# Mutating a helical minibinder against a MazF family transcriptional regulator

The target was a MazF family transcriptional regulator, or possibly one domain of it: MLRRGEIWRIDGARERLGLVISSDVYNGTDVPIVIVAEVVAEELLRDSPLAVAMGEYVIMPDRISAPMKKWFGECVDVADSDTMARVSRALRTLQNL

The starting design was an 84-residue minibinder: SFMDIFLNAAEDEFTRVFLANGGLEKFLAKGMTLDEVDKELKKILKDAYKKLEKLLKSKKFKKELKQVFKNFIKAIKKDYKKSQ

Here is the predicted structure of the unmutated complex.
Amino acid sequence: MLRRGEIWRIDGARERLGLVISSDVYNGTDVPIVIVAEVVAEELLRDSPLAVAMGEYVIMPDRISAPMKKWFGECVDVADSDTMARVSRALRTLQNL
Amino acid sequence: SFMDIFLNAAEDEFTRVFLANGGLEKFLAKGMTLDEVDKELKKILKDAYKKLEKLLKSKKFKKELKQVFKNFIKAIKKDYKKSQ
Repeated sequence: MLRRGEIWRIDGARERLGLVISSDVYNGTDVPIVIVAEVVAEELLRDSPLAVAMGEYVIMPDRISAPMKKWFGECVDVADSDTMARVSRALRTLQNL
Repeated sequence: SFMDIFLNAAEDEFTRVFLANGGLEKFLAKGMTLDEVDKELKKILKDAYKKLEKLLKSKKFKKELKQVFKNFIKAIKKDYKKSQ
């Protein structure tokens, strides 16, 4: 099962890195997708609005996608609680919550 | 990059349209061959492809979009083959 906070290489039509942001309740259903925030390794994107730095990664909470579960190949990292708190705050800011 | 944002959005739109048209379950229920799946995917994605093609006036974008379209169909056919 895919879990919120995991960073995966996703190989559909394009190879991407994504941080799972959908809840584990949602991820555990039969729905064929999960919701991710794009993850990039571009230092210049650290200055983007809402960007959350995690080592060499930049998590982009405003670049949301719904890739197929079947396209998740390899879990490459797990964001710690501090990073996820920052991501969650960015998502709340994005949605005015 | 700017190009990557549009190409990722294109894959996402193909995924949305595919699922809105019944996803793999439609193909499995009908016992379709891979050739039939290929033709059906091209049919259901045609309008989305034409709309996306107009997003940028770039030969590079149009070439890359065509590749994303082909790769998307290939990925779905791979998933279908595994599901049979």

The target site consisted largely of loops. It offered basic side chains (R14, R16, R63, K70), accessible backbone around G12, A13 and A66, and nonpolar surface at P32, M68 and W71. The starting binder engaged it mainly through helix 1, whose acidic residues paired with R14 and R16, and helix 4, which ran past A13 and W71.

All structures and outcomes here came from computational prediction rather than measurement, so real binding may differ. Each design was made from, and compared with, the best one so far, called the incumbent.

## 1. L7D

Computed binding went down with L7D. In helix 1, the binder's leucine had rested against target R14. Although aspartate can pair with arginine, this design could not be placed on the target with confidence, so its contacts offered no explanation.

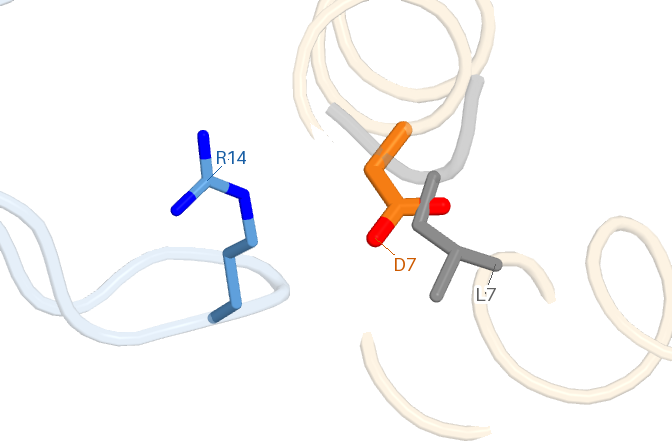
Binder mutation L7D beside target R14, with the old side chain in gray, the new one in orange and the target in blue. Only one of the repeated predictions is pictured each time, with dashes for its possible hydrogen bonds; the text follows the consensus of the predictions, so the two can differ.

## 2. L7S

L7S also sent computed binding down. Serine only grazed target R14, binder E11 lost its hydrogen bond to the R14 backbone, and binder D12 traded its links to target R16 and S65 for a bond to the A66 backbone. In this background, leucine may have helped position the neighboring polar contacts. The starting design remained the incumbent.

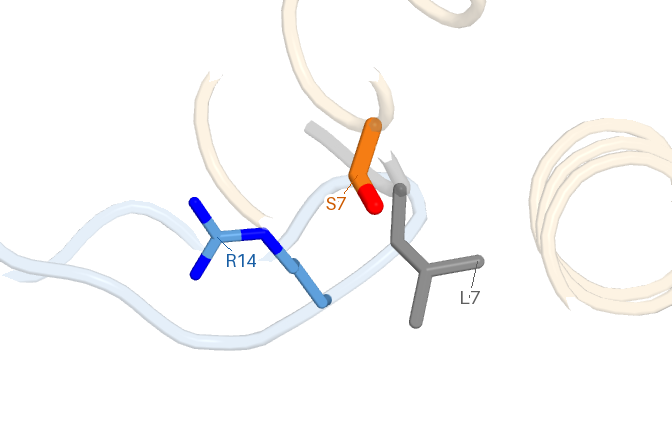
Binder mutation L7S beside target R14.

## 3. D38E and A75V

With D38E and A75V, computed binding went up, and both were carried forward. Binder position 38, in helix 3, had no lasting contact with the target before or after. In helix 4, valine kept alanine's contact with target W71, while binder T15 now reached W71 and binder F72 reached target A13. A slightly larger nonpolar side chain plausibly improved the fit, although neither mutation was tested alone.

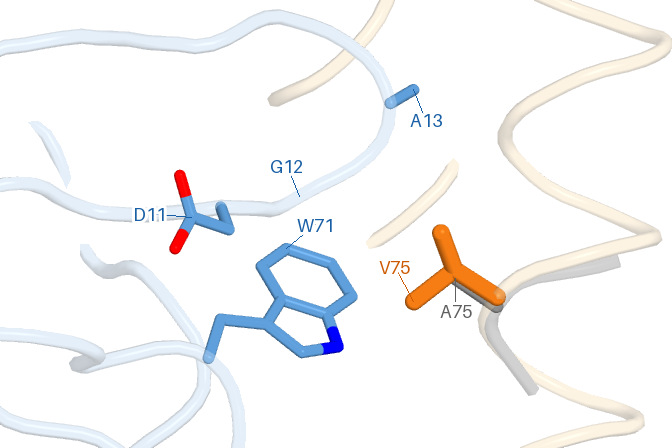
Binder mutation A75V with target D11, G12, A13 and W71.

## 4. T15Y and L24Y

Computed binding fell sharply with T15Y and L24Y. Binder T15 had lain against target M68 and W71, and binder L24, in helix 2, against target K70. No reliable arrangement of the new complex emerged. The aromatic rings may have been too bulky, but neither could be singled out.

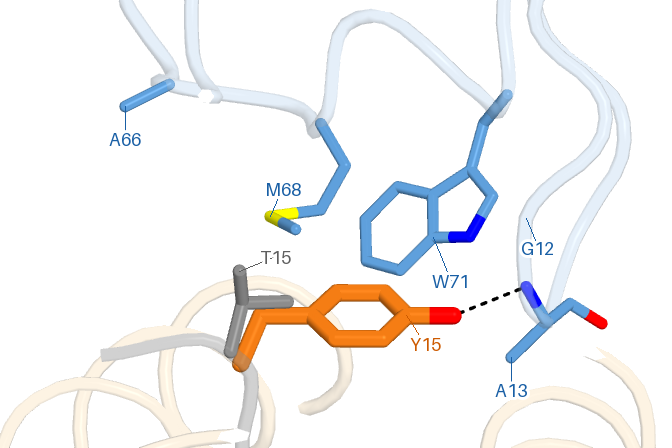
Binder mutation T15Y with target G12, A13, A66, M68 and W71.

## 5. I5D and D12T

The pair I5D and D12T lowered computed binding. Binder D5 kept isoleucine's contact with target R63 and added a salt bridge to it, but also sat near the like charge of target E38. Threonine at binder position 12 gave up the salt bridge to target R16 and only brushed S65 and A66. Repulsion, the lost pairing or both may have outweighed the new bridge.

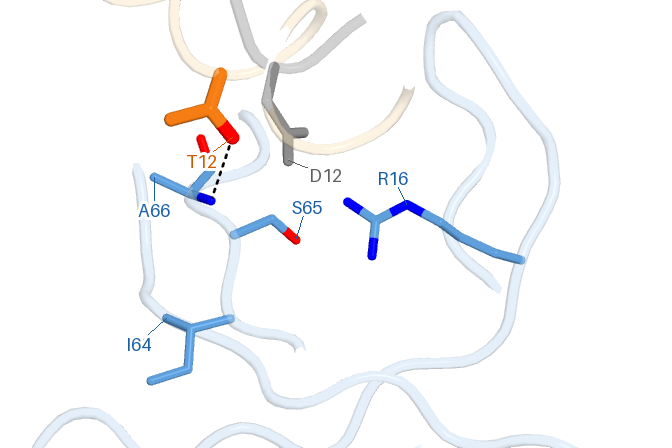
Binder mutation D12T with target R16, I64, S65 and A66.

## 6. S1N and D4Y

Combining S1N with D4Y drove computed binding far down. At the binder's N terminus, asparagine lost serine's faint contact with target E42. Tyrosine at position 4 removed a like charge near E42, but replaced the salt bridge to target R14 with a glancing touch. That lost charge pair seemed the likelier cause, though the mutations were not separated.

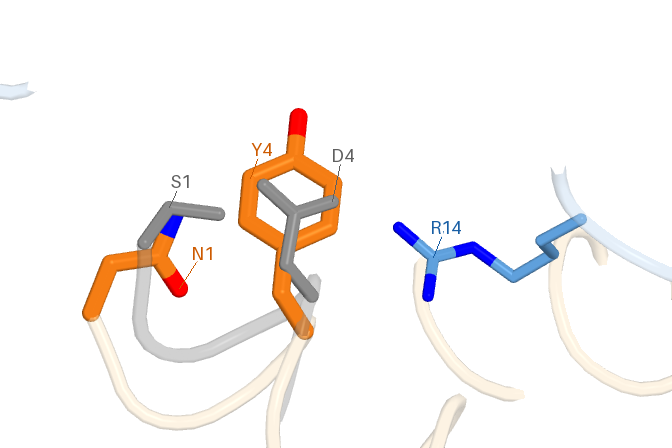
Binder mutations D4Y and S1N with target R14.

## 7. A9G

A9G raised computed binding and joined the incumbent. Neither alanine nor glycine at this helix 1 position made a persistent contact with the target. Glycine usually makes a helix less stable, and the contacts did not explain the gain.

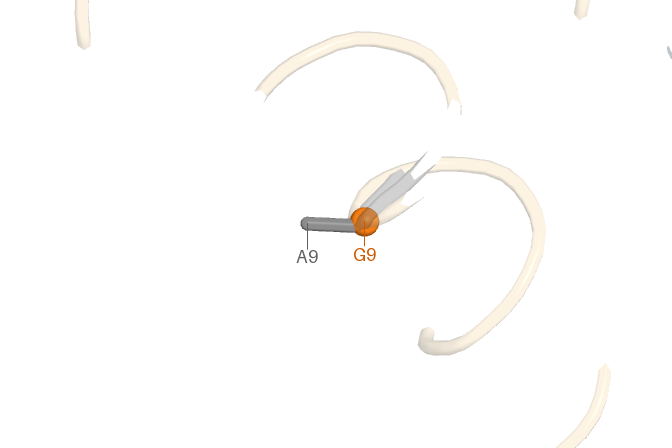
Binder mutation A9G, with no target residue near enough to draw.

## 8. V68F

Computed binding went up with V68F, which was kept. Valine in helix 4 had touched target R14, whereas phenylalanine spanned both A13 and R14. The broad ring probably covered this loop better, as aromatic faces suit both methyl groups and the flat end of arginine. Helix 1 adjusted too: the backbone of binder D4 gained a hydrogen bond to R14, and binder E11 shifted its packing from target G12 and A13 to W71.

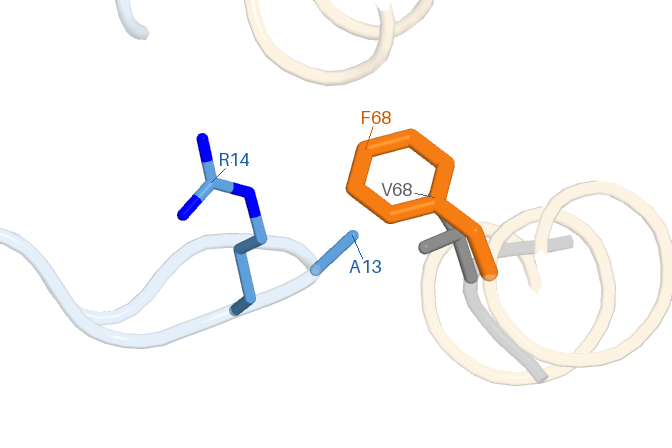
Binder mutation V68F beside target A13 and R14.

## 9. I73L and D79V

A large drop in computed binding followed I73L and D79V, both in helix 4. Binder I73 had made no regular target contact, while D79 had leaned on target K70 and hydrogen-bonded to W71. Valine's side chain cannot accept that bond, a possible cause, but the new complex was too uncertain to interpret.

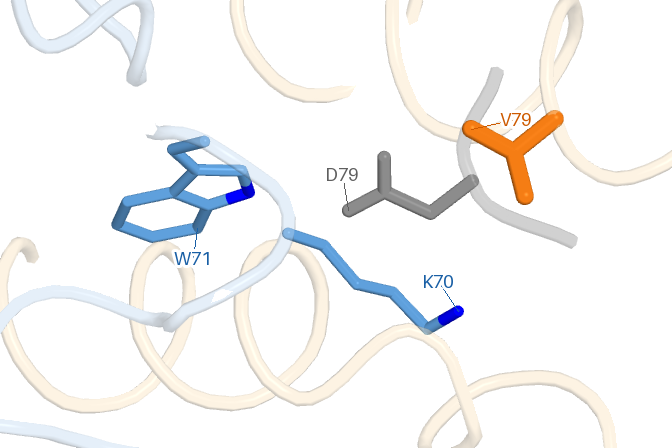
Binder mutation D79V, laid onto the earlier design's pose, with target K70 and W71.

## 10. D4N and L24F

Together, D4N and L24F brought computed binding down. Neutral asparagine lost both the salt bridge and the backbone hydrogen bond to target R14. Phenylalanine retained leucine's contact with target K70 and extended to M68. The result was consistent with a need for charge at binder position 4, although a cost from the larger ring could not be excluded.

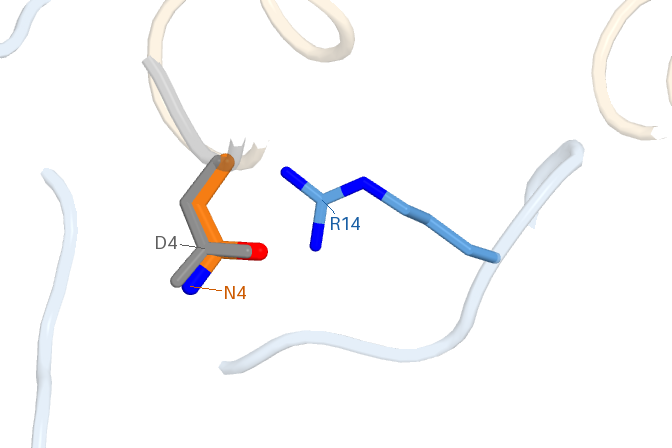
Binder mutation D4N beside target R14.

## 11. L19F

L19F alone sent computed binding steeply down. Like the leucine in helix 1, phenylalanine met target P32 and M68. However, binder L24 and D79 both lost their packing against target K70, which instead gained a hydrogen bond with binder S83. The rigid ring may have displaced neighboring parts of the interface.

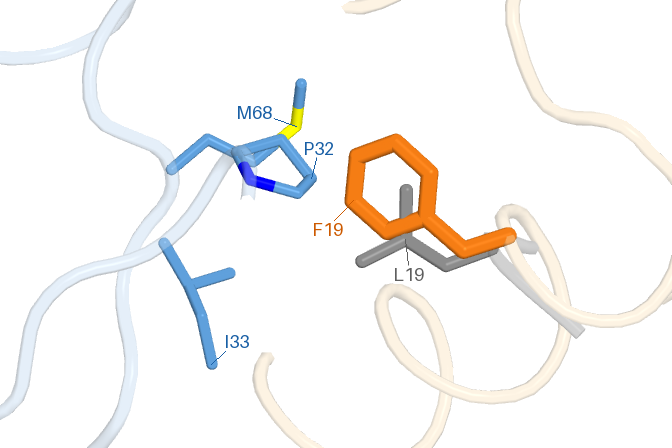
Binder mutation L19F with target P32, I33 and M68.

## 12. D12L and N71L

Computed binding went far down with D12L and N71L. In the incumbent, binder D12 and N71 had hydrogen-bonded to the target backbone at A66 and A13, respectively. Leucine's side chain could do neither: L12 scarcely reached A66, and L71 kept only nonpolar contact with A13. Binder E11 also lost its bond to A13. These target loops apparently favored polar partners for their backbone.

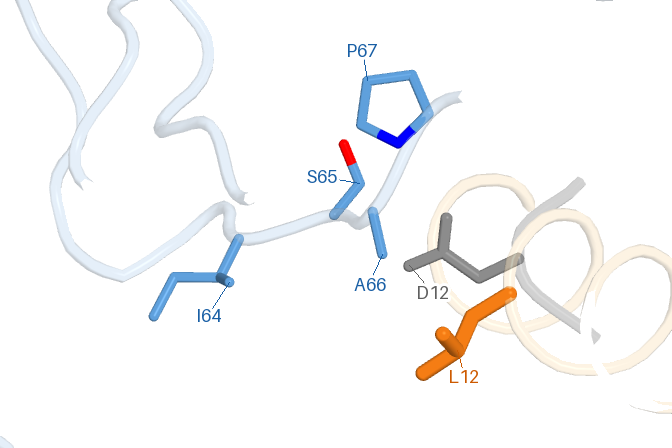
Binder mutation D12L with target I64, S65, A66 and P67.

## 13. D4G and V75Y

With D4G and V75Y, computed binding dropped heavily. Glycine preserved the backbone hydrogen bond to target R14 but not the salt bridge. Binder V75 had fitted against target G12 and W71, whereas tyrosine met only G12. Binder L19 and L24 parted from target M68 and K70, and binder N71 lost its bond to target A13. Lost charge and added bulk could both have contributed.

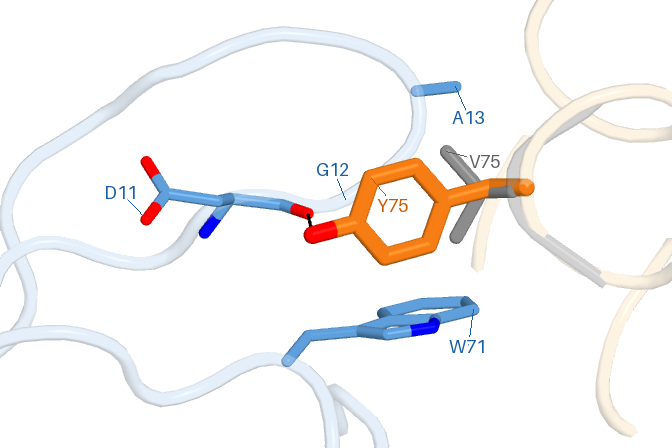
Binder mutation V75Y with target D11, G12, A13 and W71.

## 14. I5W and N71T

I5W with N71T lowered computed binding greatly. Despite its size, tryptophan failed to maintain isoleucine's contact with target R63. Threonine stayed against target A13 but lacked asparagine's hydrogen bond to the backbone, perhaps because its hydroxyl had too short a reach. Either loss could have mattered.

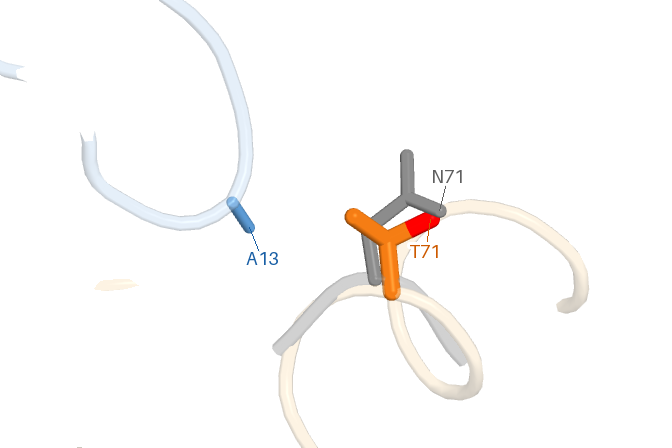
Binder mutation N71T beside target A13.

## 15. N8T and F61E

N8T with F61E moved computed binding up, making this design the incumbent. Binder T8 kept the hydrogen bond to target R14 while shedding asparagine's bond to target E38 and its contact with R16. Binder position 61, in helix 4, stayed without a stable target contact. The contacts did not account for the gain, and neither mutation could be credited alone.

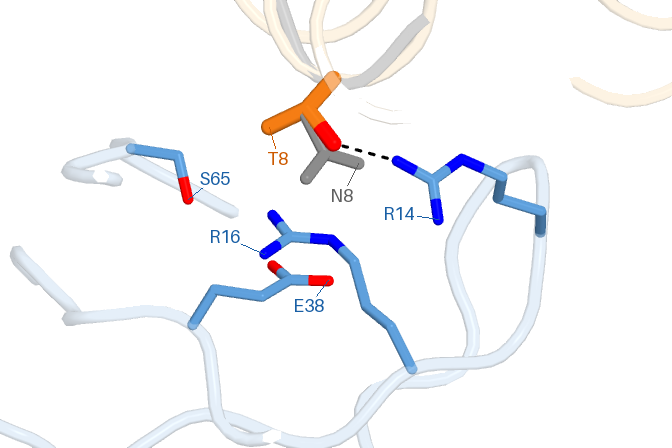
Binder mutation N8T with target R14, R16, E38 and S65.

## 16. D79S

Computed binding declined with D79S. Aspartate had lain against target K70 and hydrogen-bonded to W71, but serine hardly reached either. Nearby, binder F18 replaced L19 against target M68. This single mutation suggested that aspartate's length and charge suited a position between a lysine and an indole donor.

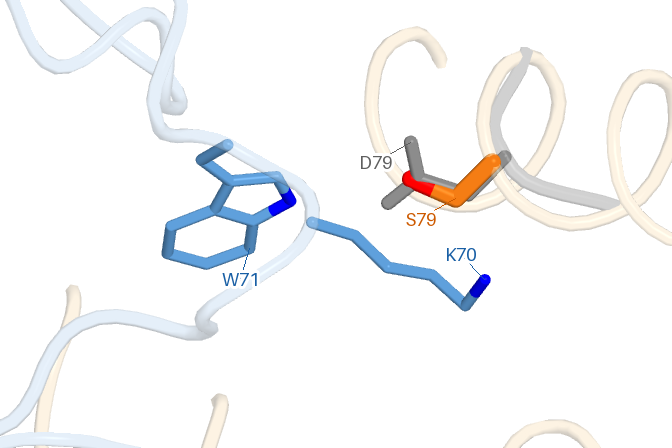
Binder mutation D79S with target K70 and W71.

## 17. L7D

Applied to the current incumbent, L7D left computed binding about unchanged and was not kept. Leucine and aspartate alike only skimmed target R14, though binder F72 lost contact with target A13. In the starting design, where this mutation had lowered computed binding, L7 had sat more firmly on R14. The leucine had apparently become dispensable, possibly because binder F68 now covered that loop.

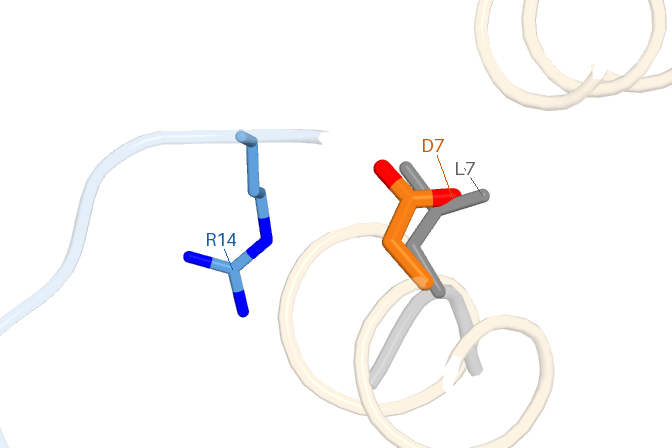
Binder mutation L7D beside target R14.

## 18. T8N and V75F

Computed binding went down sharply with T8N and V75F. The restored asparagine recovered its contacts with target E38 and R16, and phenylalanine spread across target D11, G12, A13 and W71. Yet binder L19, L24 and N71 lost the same contacts as in the design containing V75Y. That recurrence suggested that an aromatic ring at position 75 wedged the interface apart, although neither ring was tested alone.

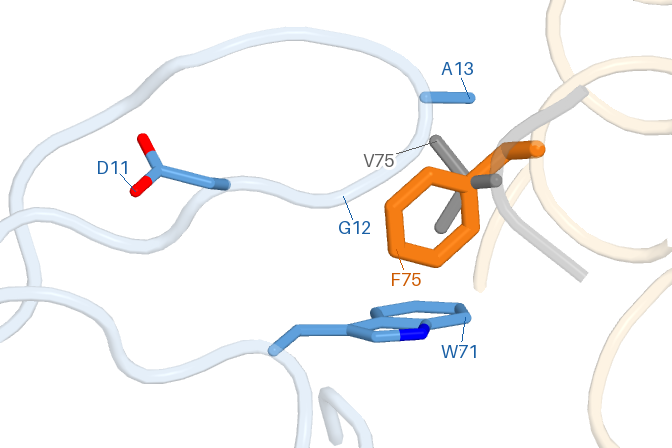
Binder mutation V75F with target D11, G12, A13 and W71.

## 19. D12S

D12S took computed binding far down. Aspartate had nestled against target S65 and A66 and hydrogen-bonded to the A66 backbone, whereas serine made only marginal contact. Polarity alone appeared insufficient, in agreement with the designs carrying threonine or leucine here.

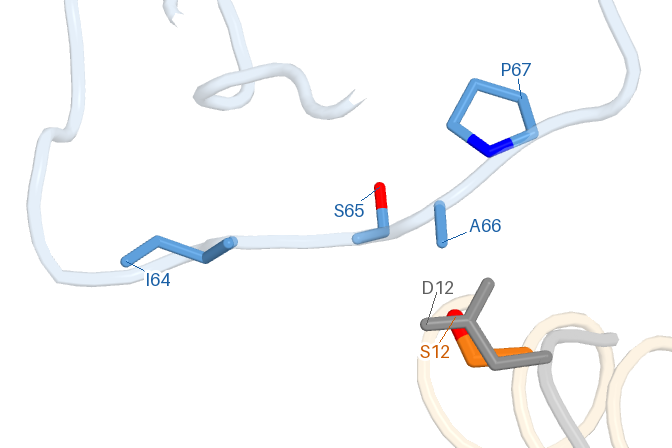
Binder mutation D12S with target I64, S65, A66 and P67.

## The final design and the target's preferences

The best design overall was design 15: SFMDIFLTGAEDEFTRVFLANGGLEKFLAKGMTLDEVEKELKKILKDAYKKLEKLLKSKKEKKELKQFFKNFIKVIKKDYKKSQ

It carried N8T, A9G, D38E, F61E, V68F and A75V. Its computed binding was far above that of the starting design, and its interface was predicted with confidence.

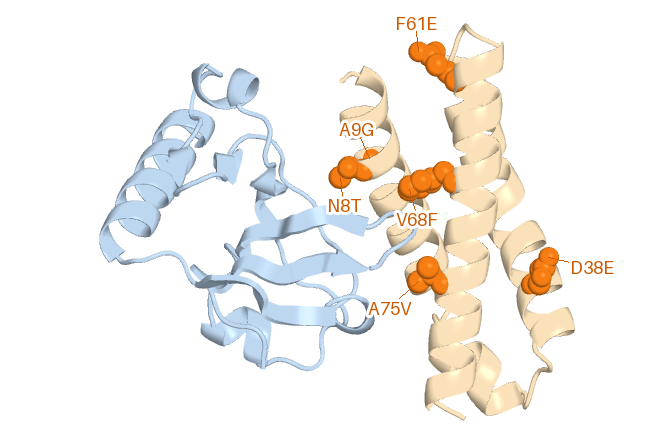
The final complex, with the target in pale blue, the binder in pale orange and side chains that differ from the start as orange spheres.

Along the binder's helix 1, the predictions favored acidic groups facing the target's arginines and loop backbone. The clearest case was D12, bonded to target A66. Binder E11, never mutated, paired with target R16 and bonded to A13. Every design replacing D4 lost computed binding, though each carried a second mutation, and the final model showed only its backbone bond to target R14. Binder I5 supplied nonpolar contact with target R63, and T8 a hydrogen bond to R14.

On helix 4, the predictions favored an aromatic F68 over target A13 and R14, an amide at N71 for the A13 backbone, a compact V75 alongside F72 against target W71, and a carboxylate at D79 between target K70 and W71. Binder T15, L19 and L24 covered target P32, M68 and K70 with moderately sized side chains.

The changes to avoid, by these predictions, were shortening or removing the polar groups at binder positions 12, 71 and 79, and placing an aromatic ring at 19. Paired mutations also cautioned against rings at 4, 5, 15, 24 and 75. Added bulk was favored only where it extended the fit without pulling the rest of the binder away.